# Substitutions in a minibinder directed at a YwqK family antitoxin

The starting design was a 63-residue minibinder that rested two of its helices against a YwqK family antitoxin from Verrucomicrobiales. The target sequence may represent one domain of that protein.

Target: MKSNLHLLIALIFLIGCEKNQPAKLSLPLGSVHYNTLSLRSDKLWYKKDSNEPFSGDFFEMSGNAKWSEGTVDNGKMTKWVKYHLNGNRKSKQVWKNGNLAGVQTKWHSNGKKFIELNYKDGEELSASYWNKKGKTVNDIEDARK

Starting design: MSGLSEEEQDEAEERAEFEARVAIILGAAKSDPEFAQRQAQDLLEDFPEPEYSAVAKRILEAL

Computed backbone of the complex, before any changes:
Amino acid sequence: MKSNLHLLIALIFLIGCEKNQPAKLSLPLGSVHYNTLSLRSDKLWYKKDSNEPFSGDFFEMSGNAKWSEGTVDNGKMTKWVKYHLNGNRKSKQVWKNGNLAGVQTKWHSNGKKFIELNYKDGEELSASYWNKKGKTVNDIEDARK
Amino acid sequence: MSGLSEEEQDEAEERAEFEARVAIILGAAKSDPEFAQRQAQDLLEDFPEPEYSAVAKRILEAL
């Protein structure tokens, strides 16, 4: 077999030292802006220019402020974090296979917890509430104080 | 302090946040309507009291 310039690759072995770039080209590039994604009729998220369900991270900006960020796995949202105007976390939702799972959290604008909901198998198991001073309270109305 | 109680200060801050978010939503309505609609839905969820939710619902209907 000749050694060089095989367009056959093999060498590069086909040798033309044909350059193969499979790993870089096959990997999702970094986080994408939310506006490049769309939820289609099959209820999966796609990049607008793709025919395959999206997997990767996304972010959403308004001006220089981050409004949200999240993660999608094979078209299904797994995490979505949203922010207050001041940049503190506002909410975090978590899904498994399209269903709410684990801990769903909301925070007051001062960064202290507001609501925490625990889910298992799509069912809410418990709820915890805190007021703006960080004290545990018994219901959502007291937590808004 | 302006002579407001702690509760009155908290209510004023809450109203200011609501008004600031409304301004952002309306300011984005033409340039990024999907963002404006999502933020208006979040606003409705975040401010369920009737005086706020009535405004948020009207904003959603207008978007």

All structures and outcomes here are a model's predictions, not laboratory measurements.

On binder helix 1, Arg21 and Ile24 lay against target Leu85, with Arg21 close to the similarly charged target Lys90. Binder Ile24, together with Phe35 and Gln39 of helix 2, covered target Trp67. Helix 2 also formed salt bridges from Arg38, Asp42 and Asp46 to target Glu60, Lys82 and Lys90, respectively, and loop residue Pro48 met target Arg144.

A script chose the substitutions, all in the binder. Each variant was made from, and compared with, the best design so far, called the template.

## 1. R21M, D42N, E45Q, D46E

Predicted affinity was lower with R21M, D42N, E45Q and D46E. The model could not place this variant reliably, so its contacts were unknown. Neutral Asn42 could not reproduce the salt bridge from Asp42 to target Lys82, which may have outweighed any relief from removing the positive charge of Arg21 near target Lys90.

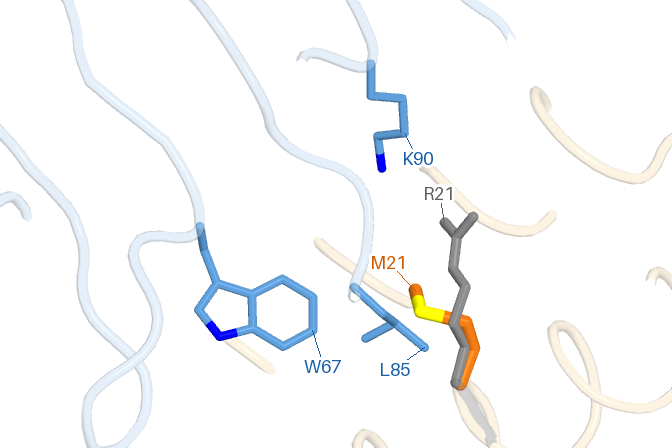
R21M in the variant overlaid on the template's pose, with the old side chain gray, the new one orange and target Trp67, Leu85 and Lys90 blue. Dashes in these pictures mark polar contacts in a single prediction; only those that persist from model to model count as bonds in the text.

## 2. A20S, R21T, R38T, D46S

Together, A20S, R21T, R38T and D46S were predicted to be harmless but to bring no gain. The binder adopted another pose. Thr38 lay against target Leu100, whereas Arg38 had engaged target Tyr34 and Glu60, and Ser46 only grazed target Lys106 in place of the Asp46 bridge to Lys90. This seemed to be an alternative fit, so it said little about the value of those bridges in the original pose. The template was retained.

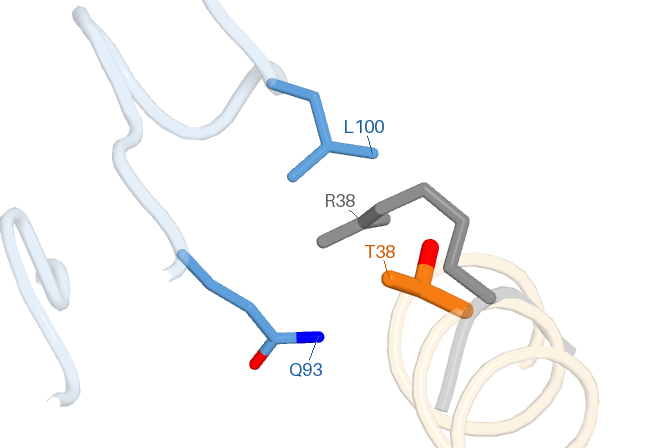
R38T with target Gln93 and Leu100, the old binder superimposed on the new pose.

## 3. A20S, R38Y, E45L

The variant carrying A20S, R38Y and E45L was less likely to bind, by the model. No dependable pose emerged. Binder Ala20 and Glu45 had contributed little contact, which made position 38 the likeliest cause: tyrosine might still stack on target Tyr34, but it lacked the charge to pair with target Glu60.

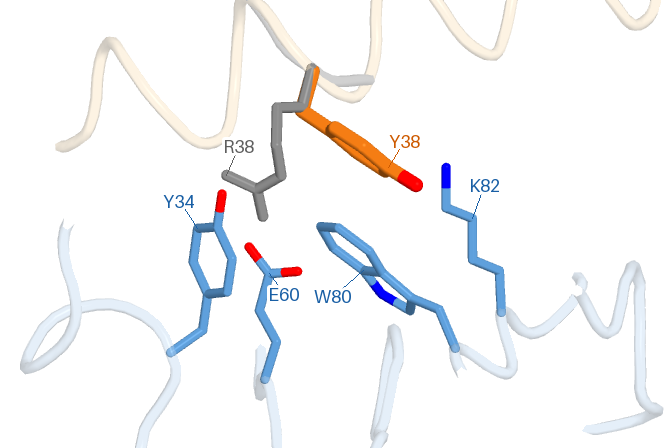
R38Y near target Tyr34, Glu60, Trp80 and Lys82, the variant overlaid on the template's pose.

## 4. E14D, I24M, Q39N, D42E

Predicted affinity was higher with E14D, I24M, Q39N and D42E. In a shifted pose, Asp14 formed a salt bridge to target Lys132, where Glu14 had lacked a stable partner. Met24 kept target Trp67 but left Leu85, and Asn39 added a hydrogen bond to the existing packing on Trp67. The longer Glu42 reached both target Lys82 and Lys90, and binder Glu6 came to rest on target Lys133.

Better pairing of acids with the target's lysines was a plausible explanation, although no single substitution could be credited. This variant became the template.

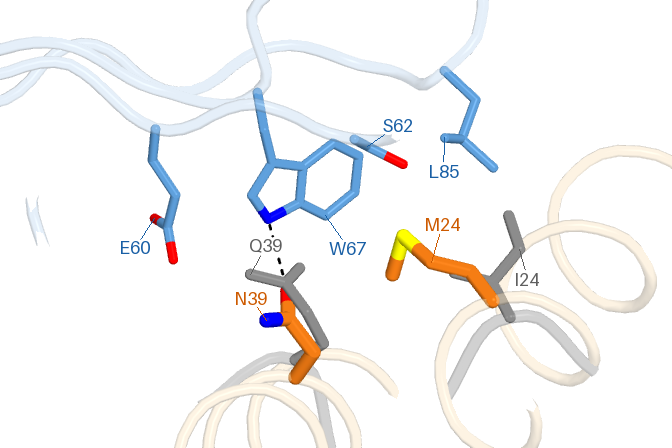
I24M and Q39N with target Glu60, Ser62, Trp67 and Leu85.

## 5. E17R, A20V, R21K, N39Y

The combination of E17R, A20V, R21K and N39Y was predicted to be very harmful. The model found no convincing placement. In the template, Glu17 had hydrogen-bonded to target His84, and Asn39 to target Trp67. Both gave way to larger side chains, and Arg17 brought positive charge toward a lysine-rich surface, so crowding and repulsion were both possible.

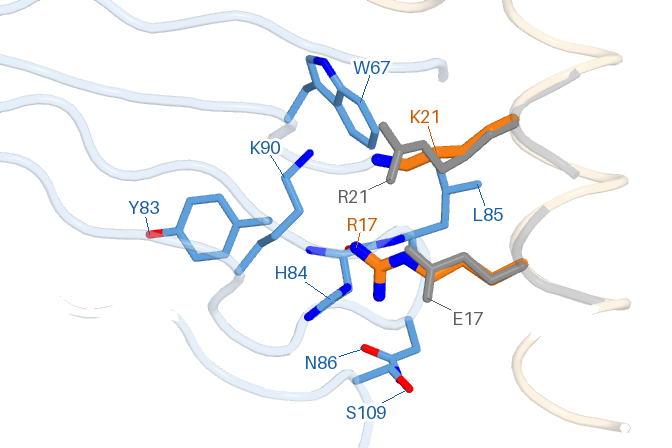
E17R and R21K near target Trp67, His84, Leu85 and Lys90, the variant overlaid on the template's pose.

## 6. D10Y, E45A

D10Y with E45A left predicted affinity essentially unchanged. Tyr10, on helix 1, kept the contact of Asp10 with target Lys132 and extended it to Lys133, while Ala45 gave up a faint contact with target Arg144. Neither acid had formed a salt bridge, which may explain why they could be spared. The template stayed as it was.

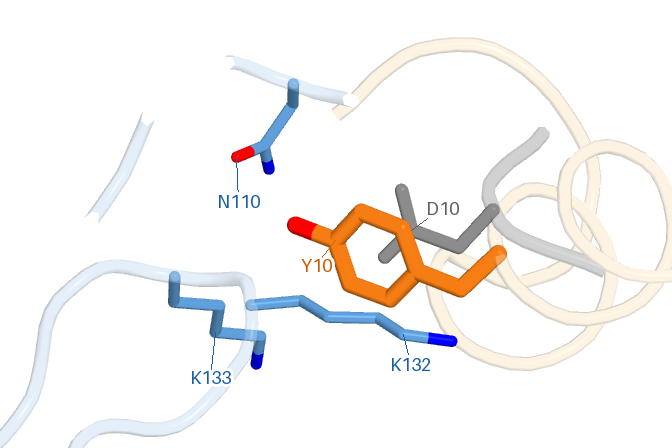
D10Y beside target Asn110, Lys132 and Lys133.

## 7. M24I, N39Q, E42D

Restoring three starting residues through M24I, N39Q and E42D was predicted to be harmful. Ile24 regained target Leu85 and Gln39 still hydrogen-bonded to target Trp67, but the shorter Asp42 bridged only to target Lys82. The pose moved, and binder Arg21 lost its packing on Trp67. Because Asp14 was still present, these three positions evidently mattered as a group, perhaps through the reach of Glu42 to target Lys90.

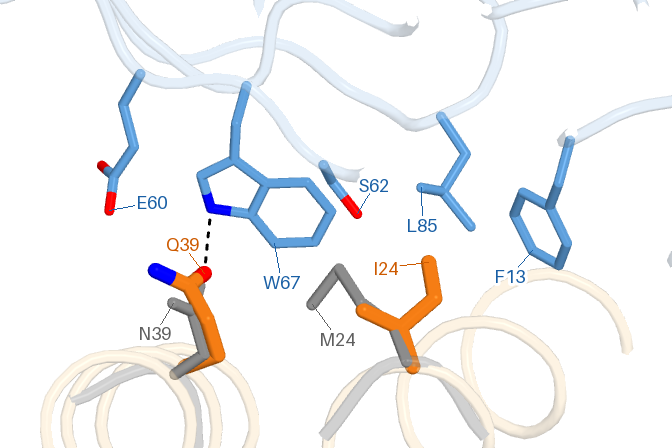
M24I and N39Q with target Glu60, Ser62, Trp67 and Leu85.

## 8. M24Q, N39G

With M24Q and N39G, the binder was much less likely to bind, by the model. Its position on the target became uncertain. Both original residues had lain on target Trp67. Glutamine was a polar replacement for methionine, and glycine removed a hydrogen-bonding side chain while favoring helix less, so the cover over the indole ring probably suffered.

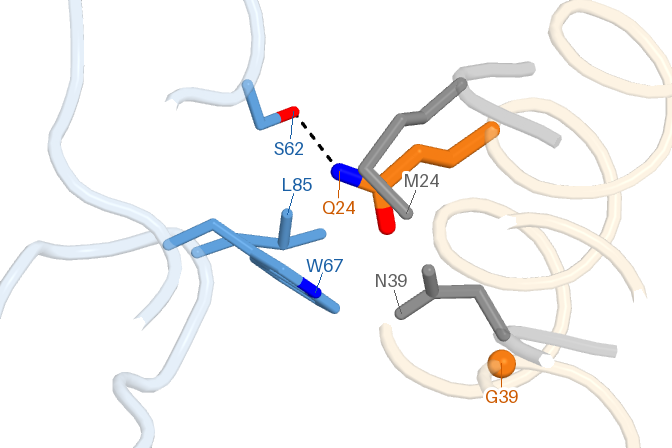
M24Q and N39G around target Ser62, Trp67 and Leu85.

## 9. R38A, E45S, P48M

Predicted affinity fell sharply with R38A, E45S and P48M. No reliable complex was obtained. Ala38 could neither pair with target Glu60 nor match the packing of arginine on target Tyr34. Replacing Pro48 may also have loosened the loop that met target Arg144, and these effects could not be separated.

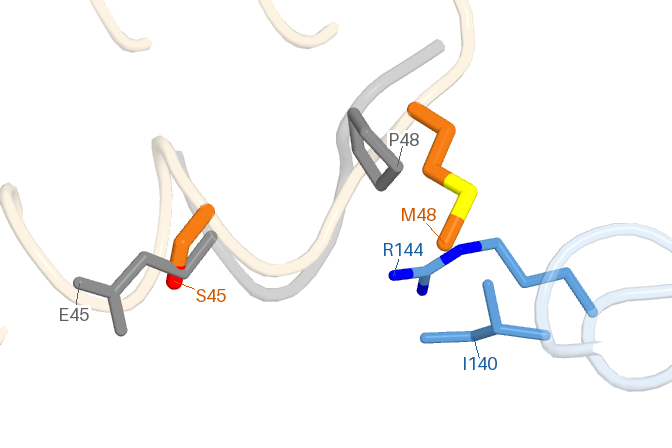
P48M and E45S near target Ile140 and Arg144, the variant overlaid on the template's pose.

## 10. E6D, E34K, N39Y

E6D, E34K and N39Y made binding far less likely, by the model. Binder Lys34 lost the hydrogen bond that Glu34 had made to target Tyr34, and Asp6 only brushed target Lys133. Tyr39 still lay on target Trp67, but its hydrogen bond went to target Glu60 instead, and the pose shifted. Both variants with Tyr39 fared poorly, suggesting that the ring was too bulky here, although it was never tested alone.

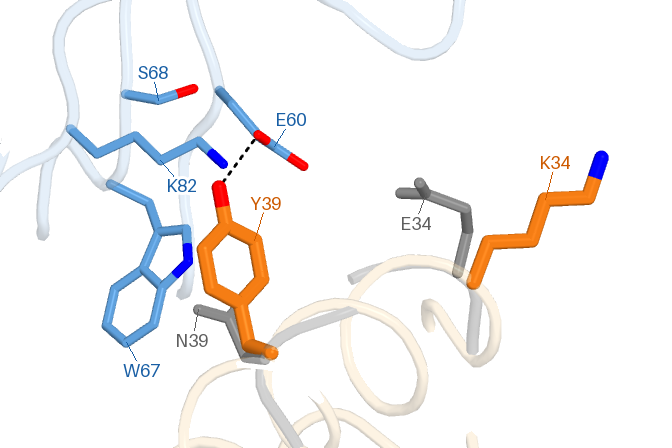
N39Y and E34K with target Glu60, Trp67, Ser68 and Lys82, the old binder superimposed on the new pose.

## 11. F35P, E42V

The pair F35P and E42V was predicted to be severely harmful. The model settled on no trustworthy pose. Proline removed the aromatic ring that had lain over target Glu60 and Trp67 and may have distorted helix 2. Valine, short and uncharged, could not replace the salt bridges from Glu42 to target Lys82 and Lys90.

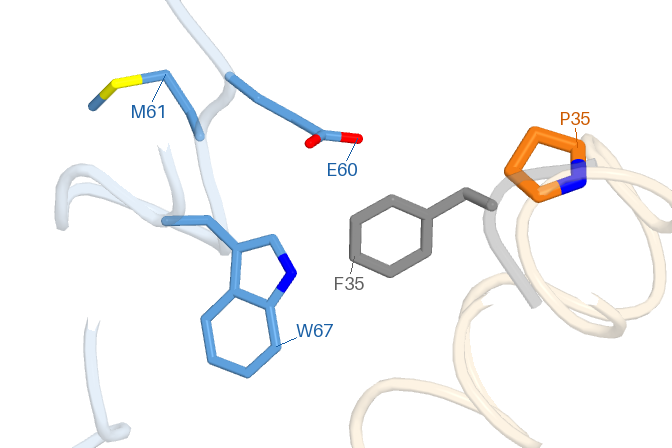
F35P near target Glu60, Met61 and Trp67, the variant overlaid on the template's pose.

## 12. E7K, R21H, E45D, P48T

Predicted affinity was much lower after E7K, R21H, E45D and P48T. His21 retained target Trp67 but lost Leu85, and Thr48 made only marginal contact with target Arg144, against which Pro48 had packed. As the pose shifted, binder Glu6 left target Lys133. Binder Asp46 gained a backbone hydrogen bond to Arg144, but this apparently did not make up for the thinner packing.

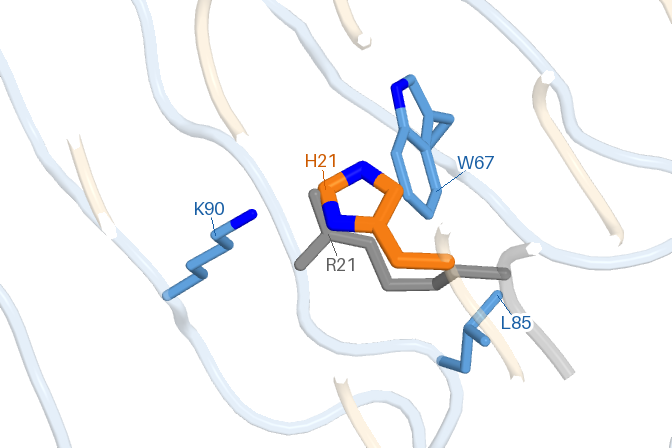
R21H with target Trp67, Leu85 and Lys90.

## 13. E6K, E42Q, D46N

As a set, E6K, E42Q and D46N were predicted to be highly harmful. The binder moved to a different pose, with Gln42 on target Trp80 and Asn46 hydrogen-bonded to target Ser91. The salt bridges to target Lys82 and Lys90 were gone, and Lys6 no longer lay on target Lys133. Since the amides resembled the acids in size, the result suggested that charge mattered.

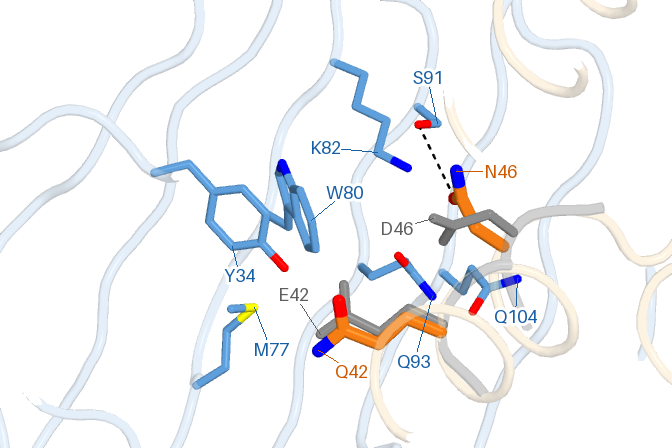
E42Q and D46N with target Trp80, Lys82, Ser91 and Gln93, the old binder superimposed on the new pose.

## 14. D14R, N39Q

D14R combined with N39Q lowered predicted affinity. Arg14 gave up the salt bridge to target Lys132 and sat near the positive target Arg144. In the shifted pose, binder Glu17 lost target His84 and binder Arg21 lost target Trp67. Gln39 preserved the contacts of Asn39 with Trp67, making the charge reversal the more obvious suspect, though Gln39 had also been part of unfavorable variant 7.

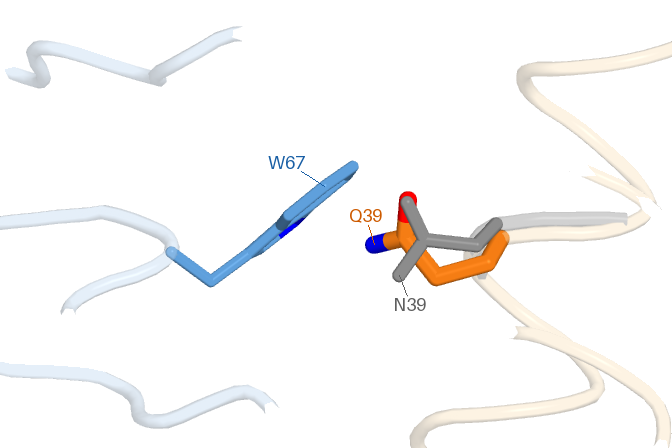
N39Q beside target Trp67, the old binder superimposed on the new pose.

## 15. E6D, D10N, R21V

The variant with E6D, D10N and R21V was more likely to bind, by the model. The pose shifted, Asp6 added a salt bridge to its packing on target Lys133, and Asn10 stayed against target Lys132. Val21 gave up target Trp67 but kept a nonpolar contact with Leu85, without placing a positive charge near target Lys90.

Asp6 had made no such bridge in variant 10, so its role seemed to depend on context. All three substitutions passed into the template.

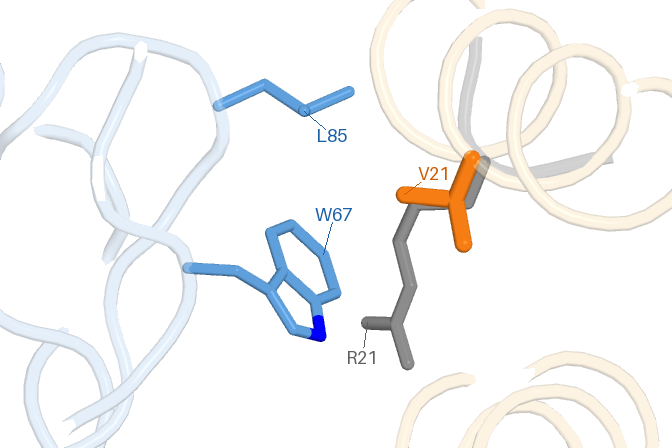
R21V with target Trp67 and Leu85, the old binder superimposed on the new pose.

## 16. E19D, A56V

E19D and A56V were together predicted to be helpful. Neither position 19 on helix 1 nor position 56 on helix 3 touched the target consistently, before or after, so the contacts did not explain the gain. An effect on the binder's own fold was possible. This variant became the template.

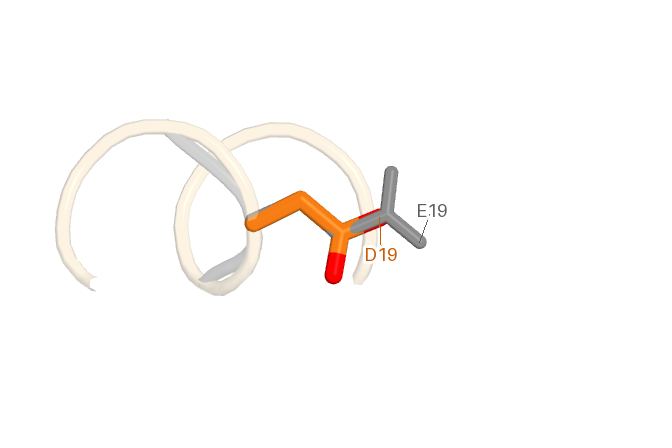
E19D, with no target residue near enough to be drawn.

## 17. N10Q, E34P

Predicted affinity dropped steeply with N10Q and E34P. Gln10 still rested on target Lys132, but binder Pro34 lost the hydrogen bond to target Tyr34. Binder Asp6 also let go of target Lys133, and binder Arg38 came near the positive target Lys82. Proline may have disturbed the beginning of helix 2, although a contribution from Gln10 could not be excluded.

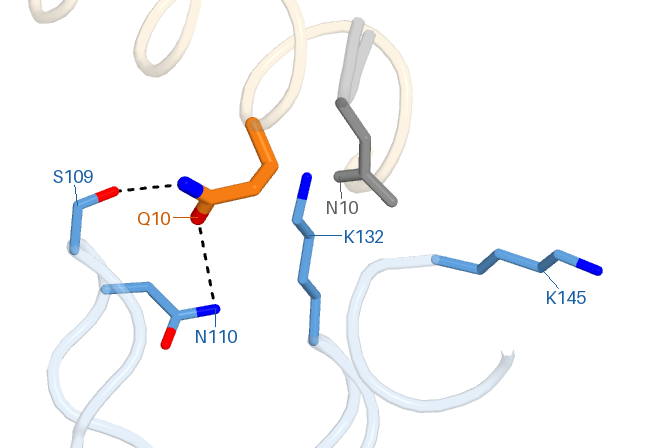
N10Q among target Ser109, Asn110, Lys132 and Lys145.

## The final design and the target's preferences

The best design was variant 16, which carried E6D, D10N, E14D, E19D, R21V, I24M, Q39N, D42E and A56V. Its interface was modelled with confidence, and its predicted affinity was far higher than that of the starting design.

Final design: MSGLSDEEQNEAEDRAEFDAVVAMILGAAKSDPEFAQRNAQELLEDFPEPEYSAVVKRILEAL

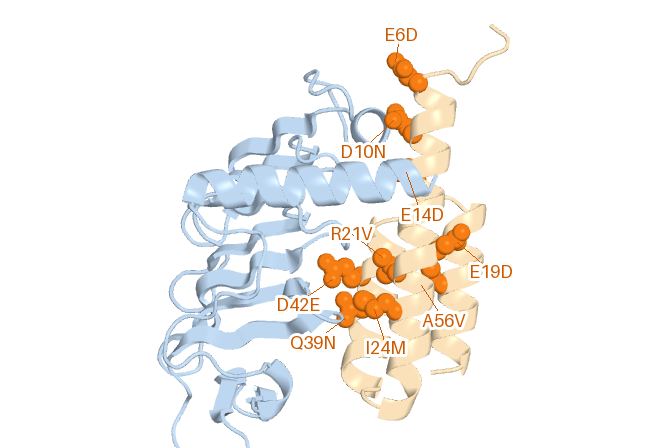
The final complex, with the target pale blue, the binder pale orange and side chains that differ from the start as orange spheres.

Because substitutions were always made in groups, the preferences at individual positions remained inferences. The predictions favored acids facing the target's lysines: binder Asp6 for Lys133, Asp14 for Lys132, Glu42 for Lys82 and Lys90, and Asp46 for Lys90. They also favored nonpolar cover, with binder Met24 and Phe35 on target Trp67 and a small, uncharged Val21 on target Leu85. A compact amide at binder position 39 supplied a hydrogen bond to Trp67.

Binder Arg38 was the useful positive charge, pairing with target Glu60 and lying on target Tyr34 and Trp80. Around this center, binder Glu17, Asp32 and Glu34 hydrogen-bonded to target His84, Asn35 and Tyr34, respectively, and binder Pro48 rested on target Arg144. Binder positions 10 and 45 appeared more tolerant.

The predictions disfavored variants that put positive residues at binder positions 6, 14, 17 or 34, removed the charge at 42, placed tyrosine or glycine at 39, replaced Pro48, or introduced proline into helix 2.